# Shaping a minibinder for a ribonuclease P protein

The target is the ribonuclease P protein component from Candidatus Yanofskybacteria: MALSKQYRLKKDREFKSVFKNGKAFEANFLFIRIKPNGLKVSRFGIAAPSKIFKKAAARNAVKRTVTEALMADMDRIMPGYDVVVGFRKPPVEGSLIKNELLGILKKTKLI

The starting binder has 70 residues: DDKLDLIYYFLWYFYAFAEKNGLKTKNANKLGDEFFDEAKEVAKKYSEKEAEKIFDKLANDAMKKLLKLN

This is the structural model for those sequences.
């Protein structure tokens, strides 16, 4: 499952702006960076680097898990933000990703 | 793109470093942009494994420059 195009960060400039100008929040194995965007929707970029996940299948699986969690709750997520979701270290289990993502979204008041 | 995700990982690492050290300044923004542009060129030339080593060096060099400027 992929995010619908309206909810995706696509351009290098958009990602750079979130890193430069966004506010950082870190959890156990995820981080997010959040920047107001002035739009009527929130947009998401997902980074699953090979430094953290050595196999391409693993990278695709964790991206899909994050995407599914975001889409399941998209109507509850506060609009108007550009968000980068990334991994700072591997999760102990892939099953922990959805709960940590929800936790950090609540902590940041996006949900 | 796998190489782009690596670039974002090291960009995050650089900005986290700047923030933790109170160096989130115009200089950090300039060095972050330079890192990104250089990393994109490296991504065109090198395998993912080789590029990772170069990104690591580029990010660490950017952090050293930031400390030197501030």

The site includes the target's aromatic F15, F19 and F31, a strand leading into the P49–I52 loop, and many basic residues, among them K16, K20, R33, K51 and K63. The binder lays its first helix across this surface, with its second beside target K16 and K20 and its third near the loop. Every binding outcome here is a judgment of a predicted interface, so both structures and outcomes are computed rather than measured.

## The first two helices

Is binding stronger or weaker with D33L, in the binder's second helix?

Prediction: neither; about equal. Aspartate forms salt bridges with target K16 and K20, whereas leucine rests against both. Lysine has a long hydrocarbon stem, so nonpolar contact may compensate for the lost charge pairing. The starting design stays.

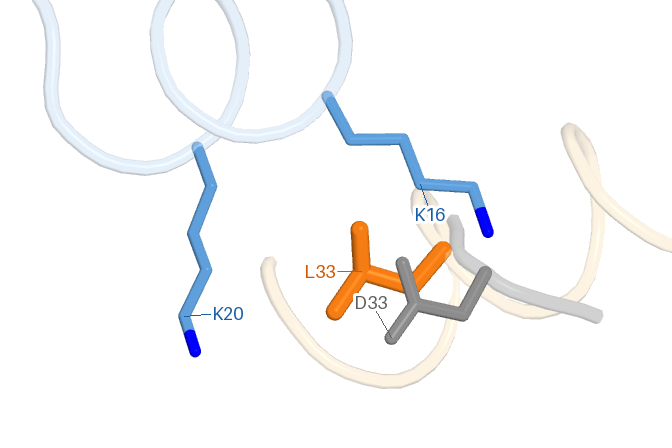
D33L is shown with the old side chain in gray, the new one in orange, and target K16 and K20 in blue. These views use one predicted model apiece and draw its polar contacts as dashes; some don't hold up in repeat predictions, and the text doesn't count them.

What does Y9F, in the first helix, do to affinity?

Prediction: it raises it. Without its hydroxyl, the ring keeps target P49 and K51 and also reaches I52, a nonpolar neighbor that probably suits phenylalanine. Elsewhere, binder L11 meets target K16, and binder W12 gains a hydrogen bond to target E26. Y9F is carried forward.

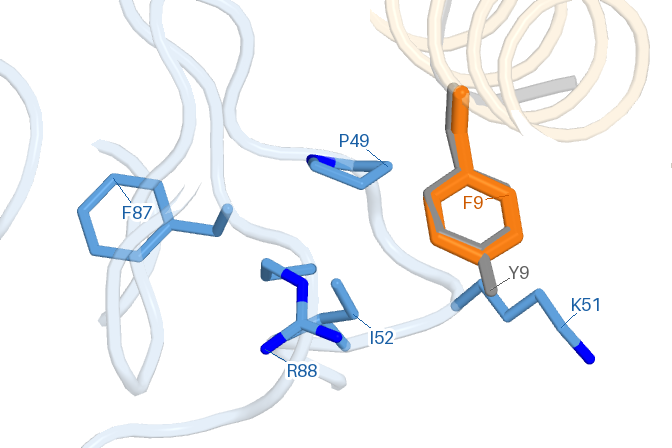
Y9F appears with target P49, K51, I52, F87 and R88.

True or false: L11K, in the first helix, weakens binding.

Prediction: true, by a wide margin. Leucine lies against target K16 and F19; with lysine, the binder cannot be placed reliably. There are no new contacts to interpret, but a positive charge beside K16 is plausibly a poor substitute for nonpolar packing.

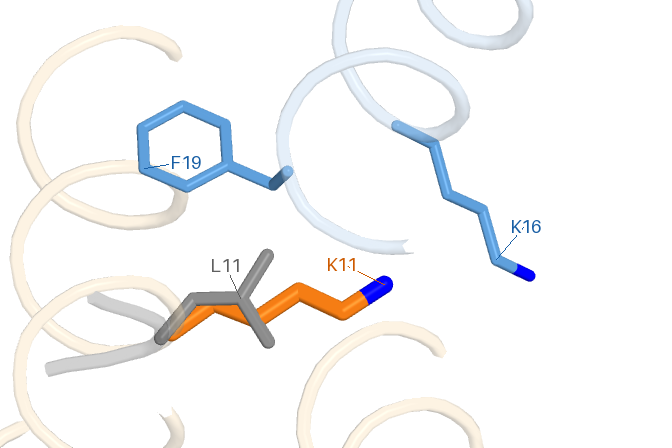
L11K is shown beside target K16 and F19.

Does W12H, one position along, reduce the binder's hold?

Prediction: no, the hold becomes firmer. Like tryptophan, histidine touches target F19, E26 and F31 and hydrogen-bonds to E26. It gives up target R88 but adds a hydrogen bond to R33, suggesting that a smaller polar group suits this partly charged patch. W12H joins Y9F in the best design so far.

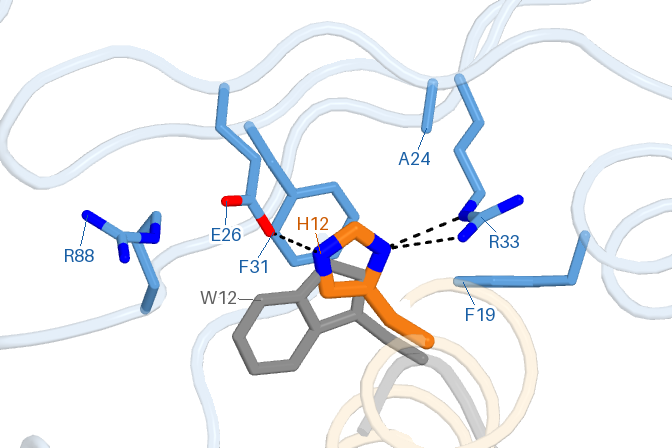
W12H sits among target F19, E26, F31, R33 and R88.

Gain, loss or no change from L11P?

Prediction: a large loss. Proline loses leucine's contact with target K16 and only grazes F19. It also lacks the backbone hydrogen that a helix uses for bonding, so it may distort the first helix, where several other contacts shift.

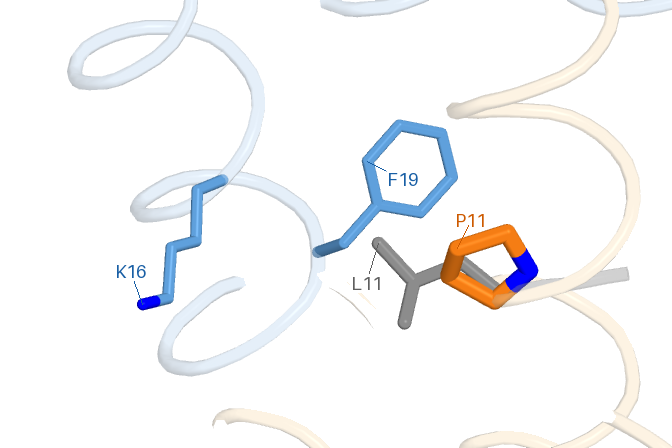
L11P appears with target K16 and F19.

## Along the second helix

Is the D33N design a stronger or weaker binder?

Prediction: weaker. Neutral asparagine loses the salt bridges to target K16 and K20 and hardly reaches either residue. Taken with the leucine design, this suggests that either charge pairing or nonpolar packing serves here, and asparagine supplies little of either.

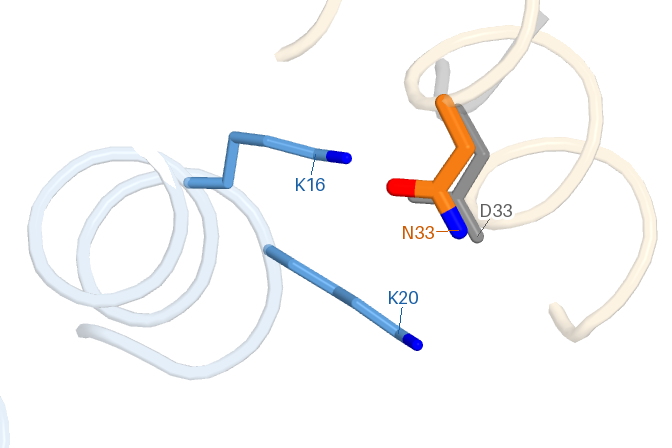
D33N is shown beside target K16 and K20.

What happens to affinity with F36L?

Prediction: it falls sharply. Phenylalanine spans target D12 and K16, while leucine reaches only K16. Binder Y8 and L11 lose contacts too, so the broad ring may also help seat the first helix.

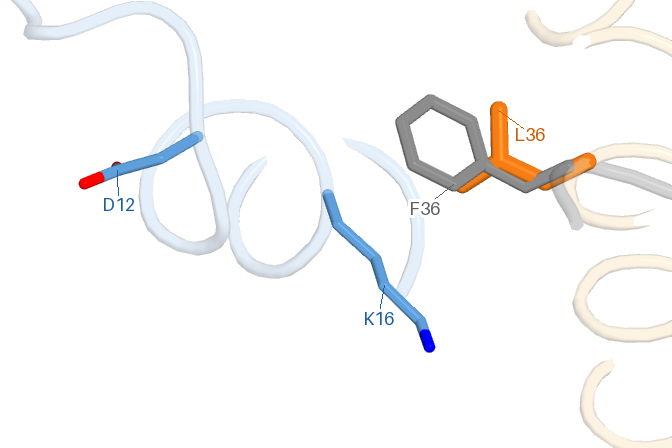
F36L appears with target D12 and K16.

True or false: N29K makes this a weaker binder.

Prediction: false, it becomes stronger. Lysine keeps asparagine's contact with target K20 and extends to hydrogen-bond with N21. In the binder's loop, K24 gains hydrogen bonds to the backbone of target F19 and G22. The longer side chain may settle this edge of the interface. N29K is kept alongside Y9F/W12H.

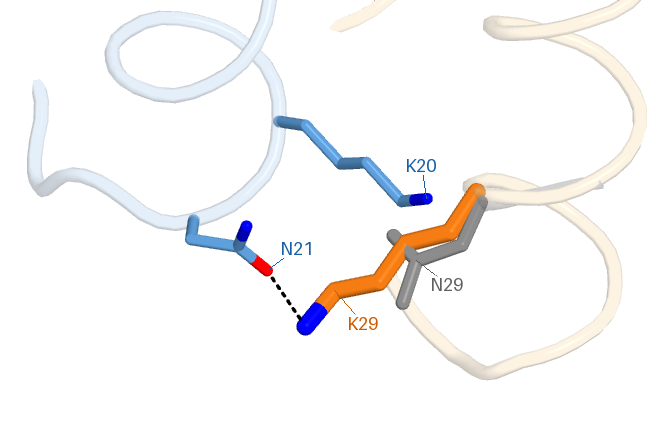
N29K is shown with target K20 and N21.

## Along the first helix

Does F10M loosen the hold on the target?

Prediction: yes, greatly. Phenylalanine lies against target K51, which methionine scarcely brushes. A flat, rigid ring probably supports the lysine's stem better than a flexible chain does. A new salt bridge from binder D56 to K51 does not make up the difference.

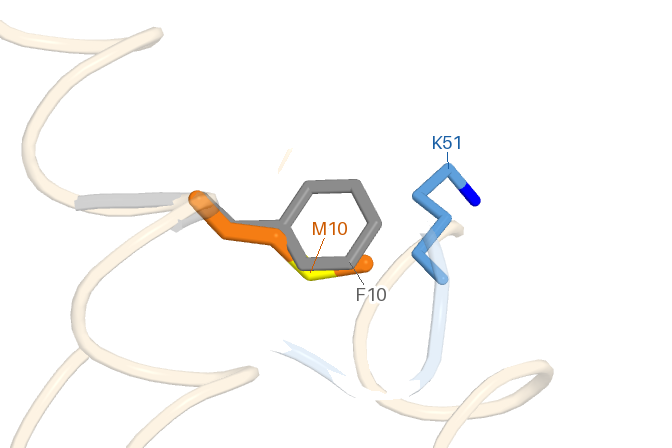
F10M appears beside target K51.

Is E19Q a gain, a loss or no change?

Prediction: a loss. Binder E19 forms a salt bridge with target R33, whereas glutamine, similar in shape but neutral, merely skims target A24. The missing charge is the likely cause, though binder K24 also loses contacts.

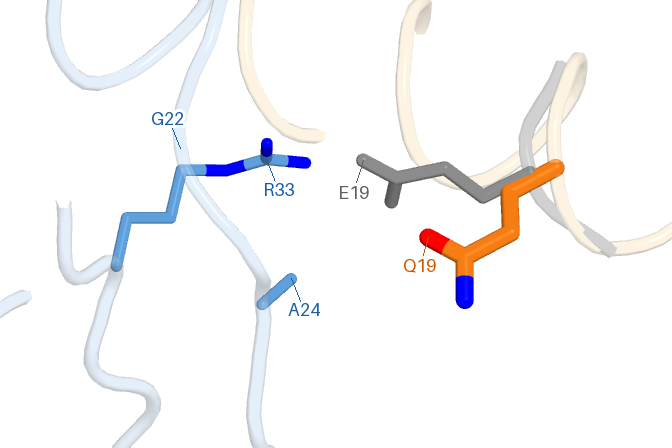
E19Q is shown with target G22, A24 and R33.

Which word fits binding with H12E: stronger or weaker?

Prediction: neither; about equal. Glutamate still touches target F19 and F31, and trades histidine's hydrogen bonds for salt bridges to R33 and R88. It also brings a negative charge close to target E26, which may cancel the benefit. Histidine stays.

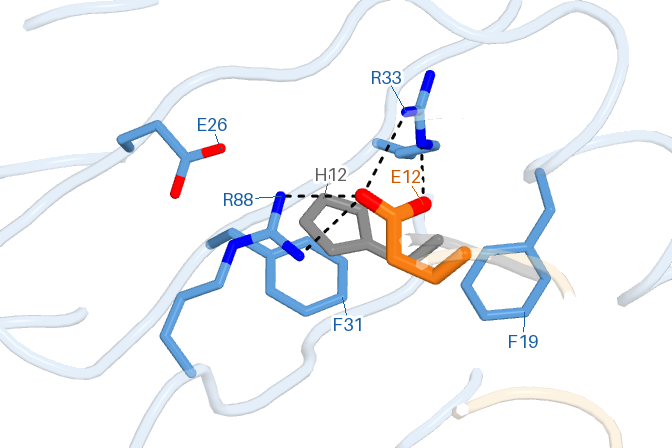
H12E sits among target F19, E26, F31, R33 and R88.

What does D2P do to affinity?

Prediction: it leaves it about unchanged. The salt bridge to target R59 gives way to a glancing contact, so that pairing appears dispensable. Proline is also generally easier to accommodate at the start of a helix than in its middle. The edit is not kept.

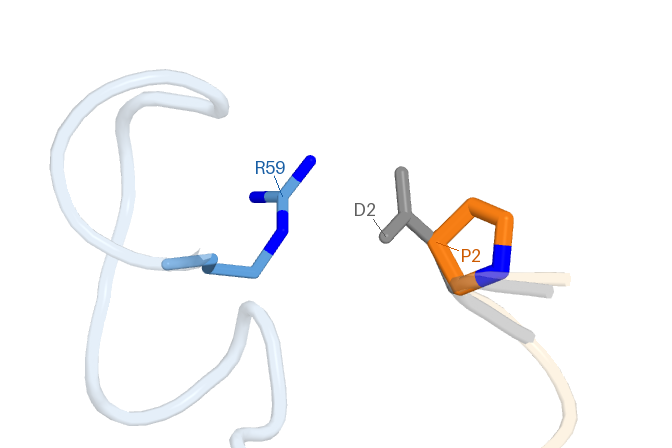
D2P appears beside target R59.

## The target's strand and the edge around K20

True or false: D5F, early in the first helix, weakens binding.

Prediction: true, and severely. Binder D5 nestles against target A47, A48 and P49, hydrogen-bonds to the A48 backbone and forms a salt bridge with K63. Phenylalanine touches target F15 and A47 but can make neither polar link, which probably explains the drop.

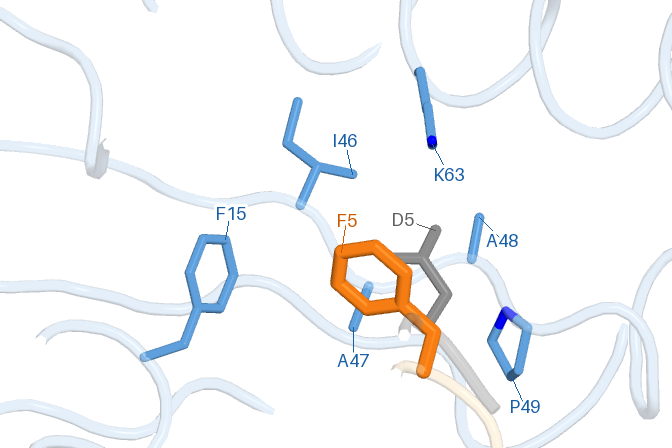
D5F is shown with target F15, A47, A48, P49 and K63.

Does K29R, in the second helix, reduce the hold?

Prediction: no, the hold is essentially unaffected. Arginine stays against target K20 and hydrogen-bonds to its backbone instead of to N21. One long, basic side chain seems to stand in for the other, and lysine remains.

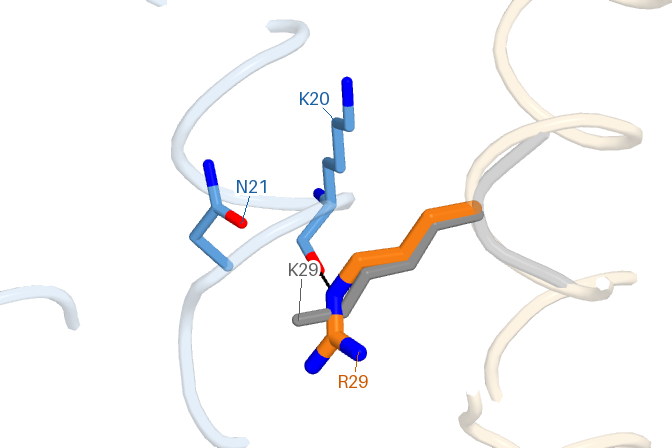
K29R appears with target K20 and N21.

Gain, loss or no change from D5T?

Prediction: a large loss. Threonine keeps contact with target A47 and P49 but loses the A48 hydrogen bond and the K63 salt bridge. Since a small replacement and a bulky one both fare badly, aspartate's polar links probably matter more than its size.

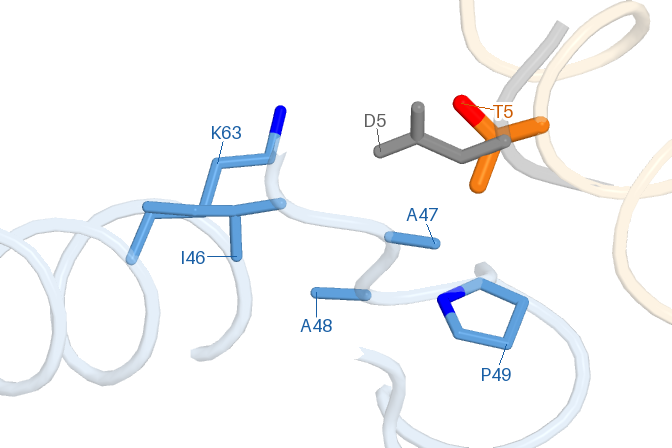
D5T is shown with target A47, A48, P49 and K63.

Is binding stronger or weaker with K29F?

Prediction: neither; about equal. Phenylalanine leans on target K20 without lysine's hydrogen bond to N21. Neither that bond nor a positive charge therefore seems essential at this position. The best design so far is unchanged.

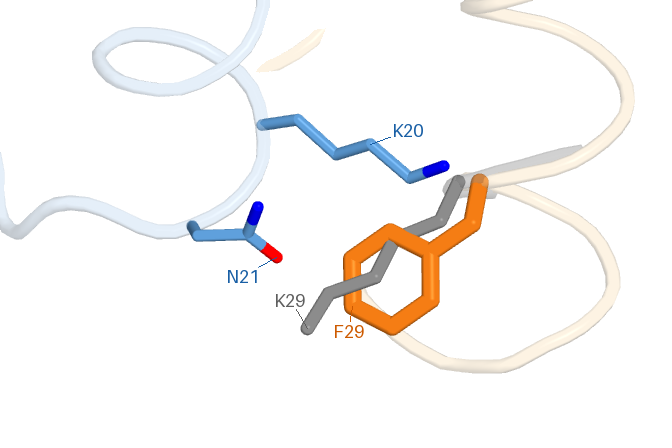
K29F appears beside target K20 and N21.

How does K29Q affect affinity?

Prediction: it barely moves. Glutamine keeps the contact with target K20 and the hydrogen bond to N21, and adds one to the K20 backbone, while binder K24 loses contacts. Lysine stays. All the residues that match it here are larger than asparagine, so reach along K20 may be what counts, though the contacts do not settle this.

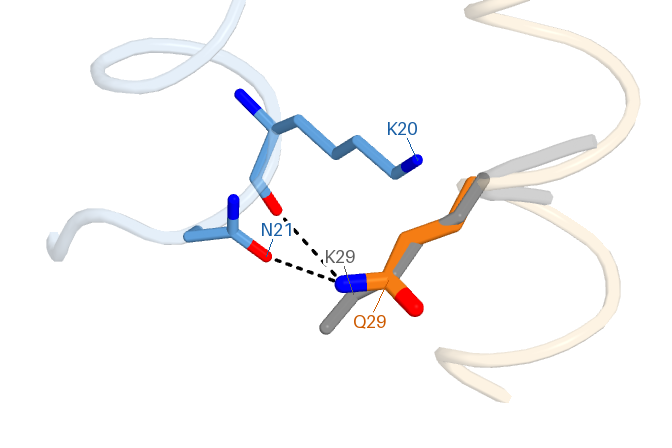
K29Q is shown with target K20 and N21.

## The whole interface

The best design overall is Y9F/W12H/N29K, with a confidently modelled interface and far stronger predicted binding than the start: DDKLDLIYFFLHYFYAFAEKNGLKTKNAKKLGDEFFDEAKEVAKKYSEKEAEKIFDKLANDAMKKLLKLN

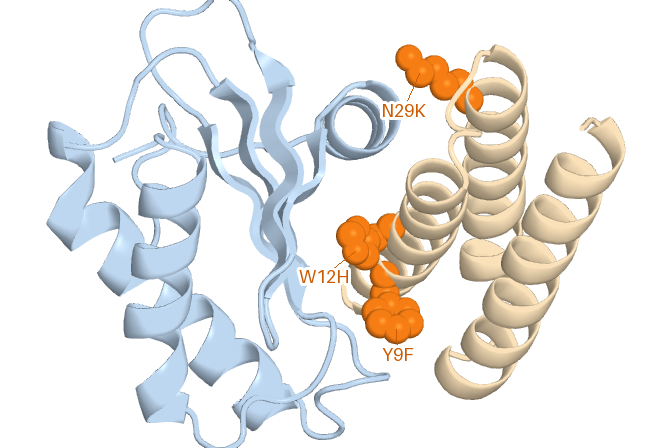
The final complex shows the target in pale blue and the binder in pale orange, with the side chains of Y9F/W12H/N29K as orange spheres.

The predictions favor a binder anchored by aspartate at position 5, linked to target A48 and K63, and by nonpolar packing: binder F10 on target K51, L11 on target K16 and F19, and F36 across target D12 and K16.

Around these anchors, they favor phenylalanine at binder position 9, histidine or glutamate at 12 within reach of target R33, and a negative charge at 19 for the same arginine. Position 29 accepts lysine, arginine, glutamine or phenylalanine, position 33 takes aspartate or leucine, and position 2 can spare its salt bridge.

They argue against lysine or proline at binder position 11, giving up the rings at 10 and 36, replacing D5, and turning the acids at 19 and 33 into their neutral amides.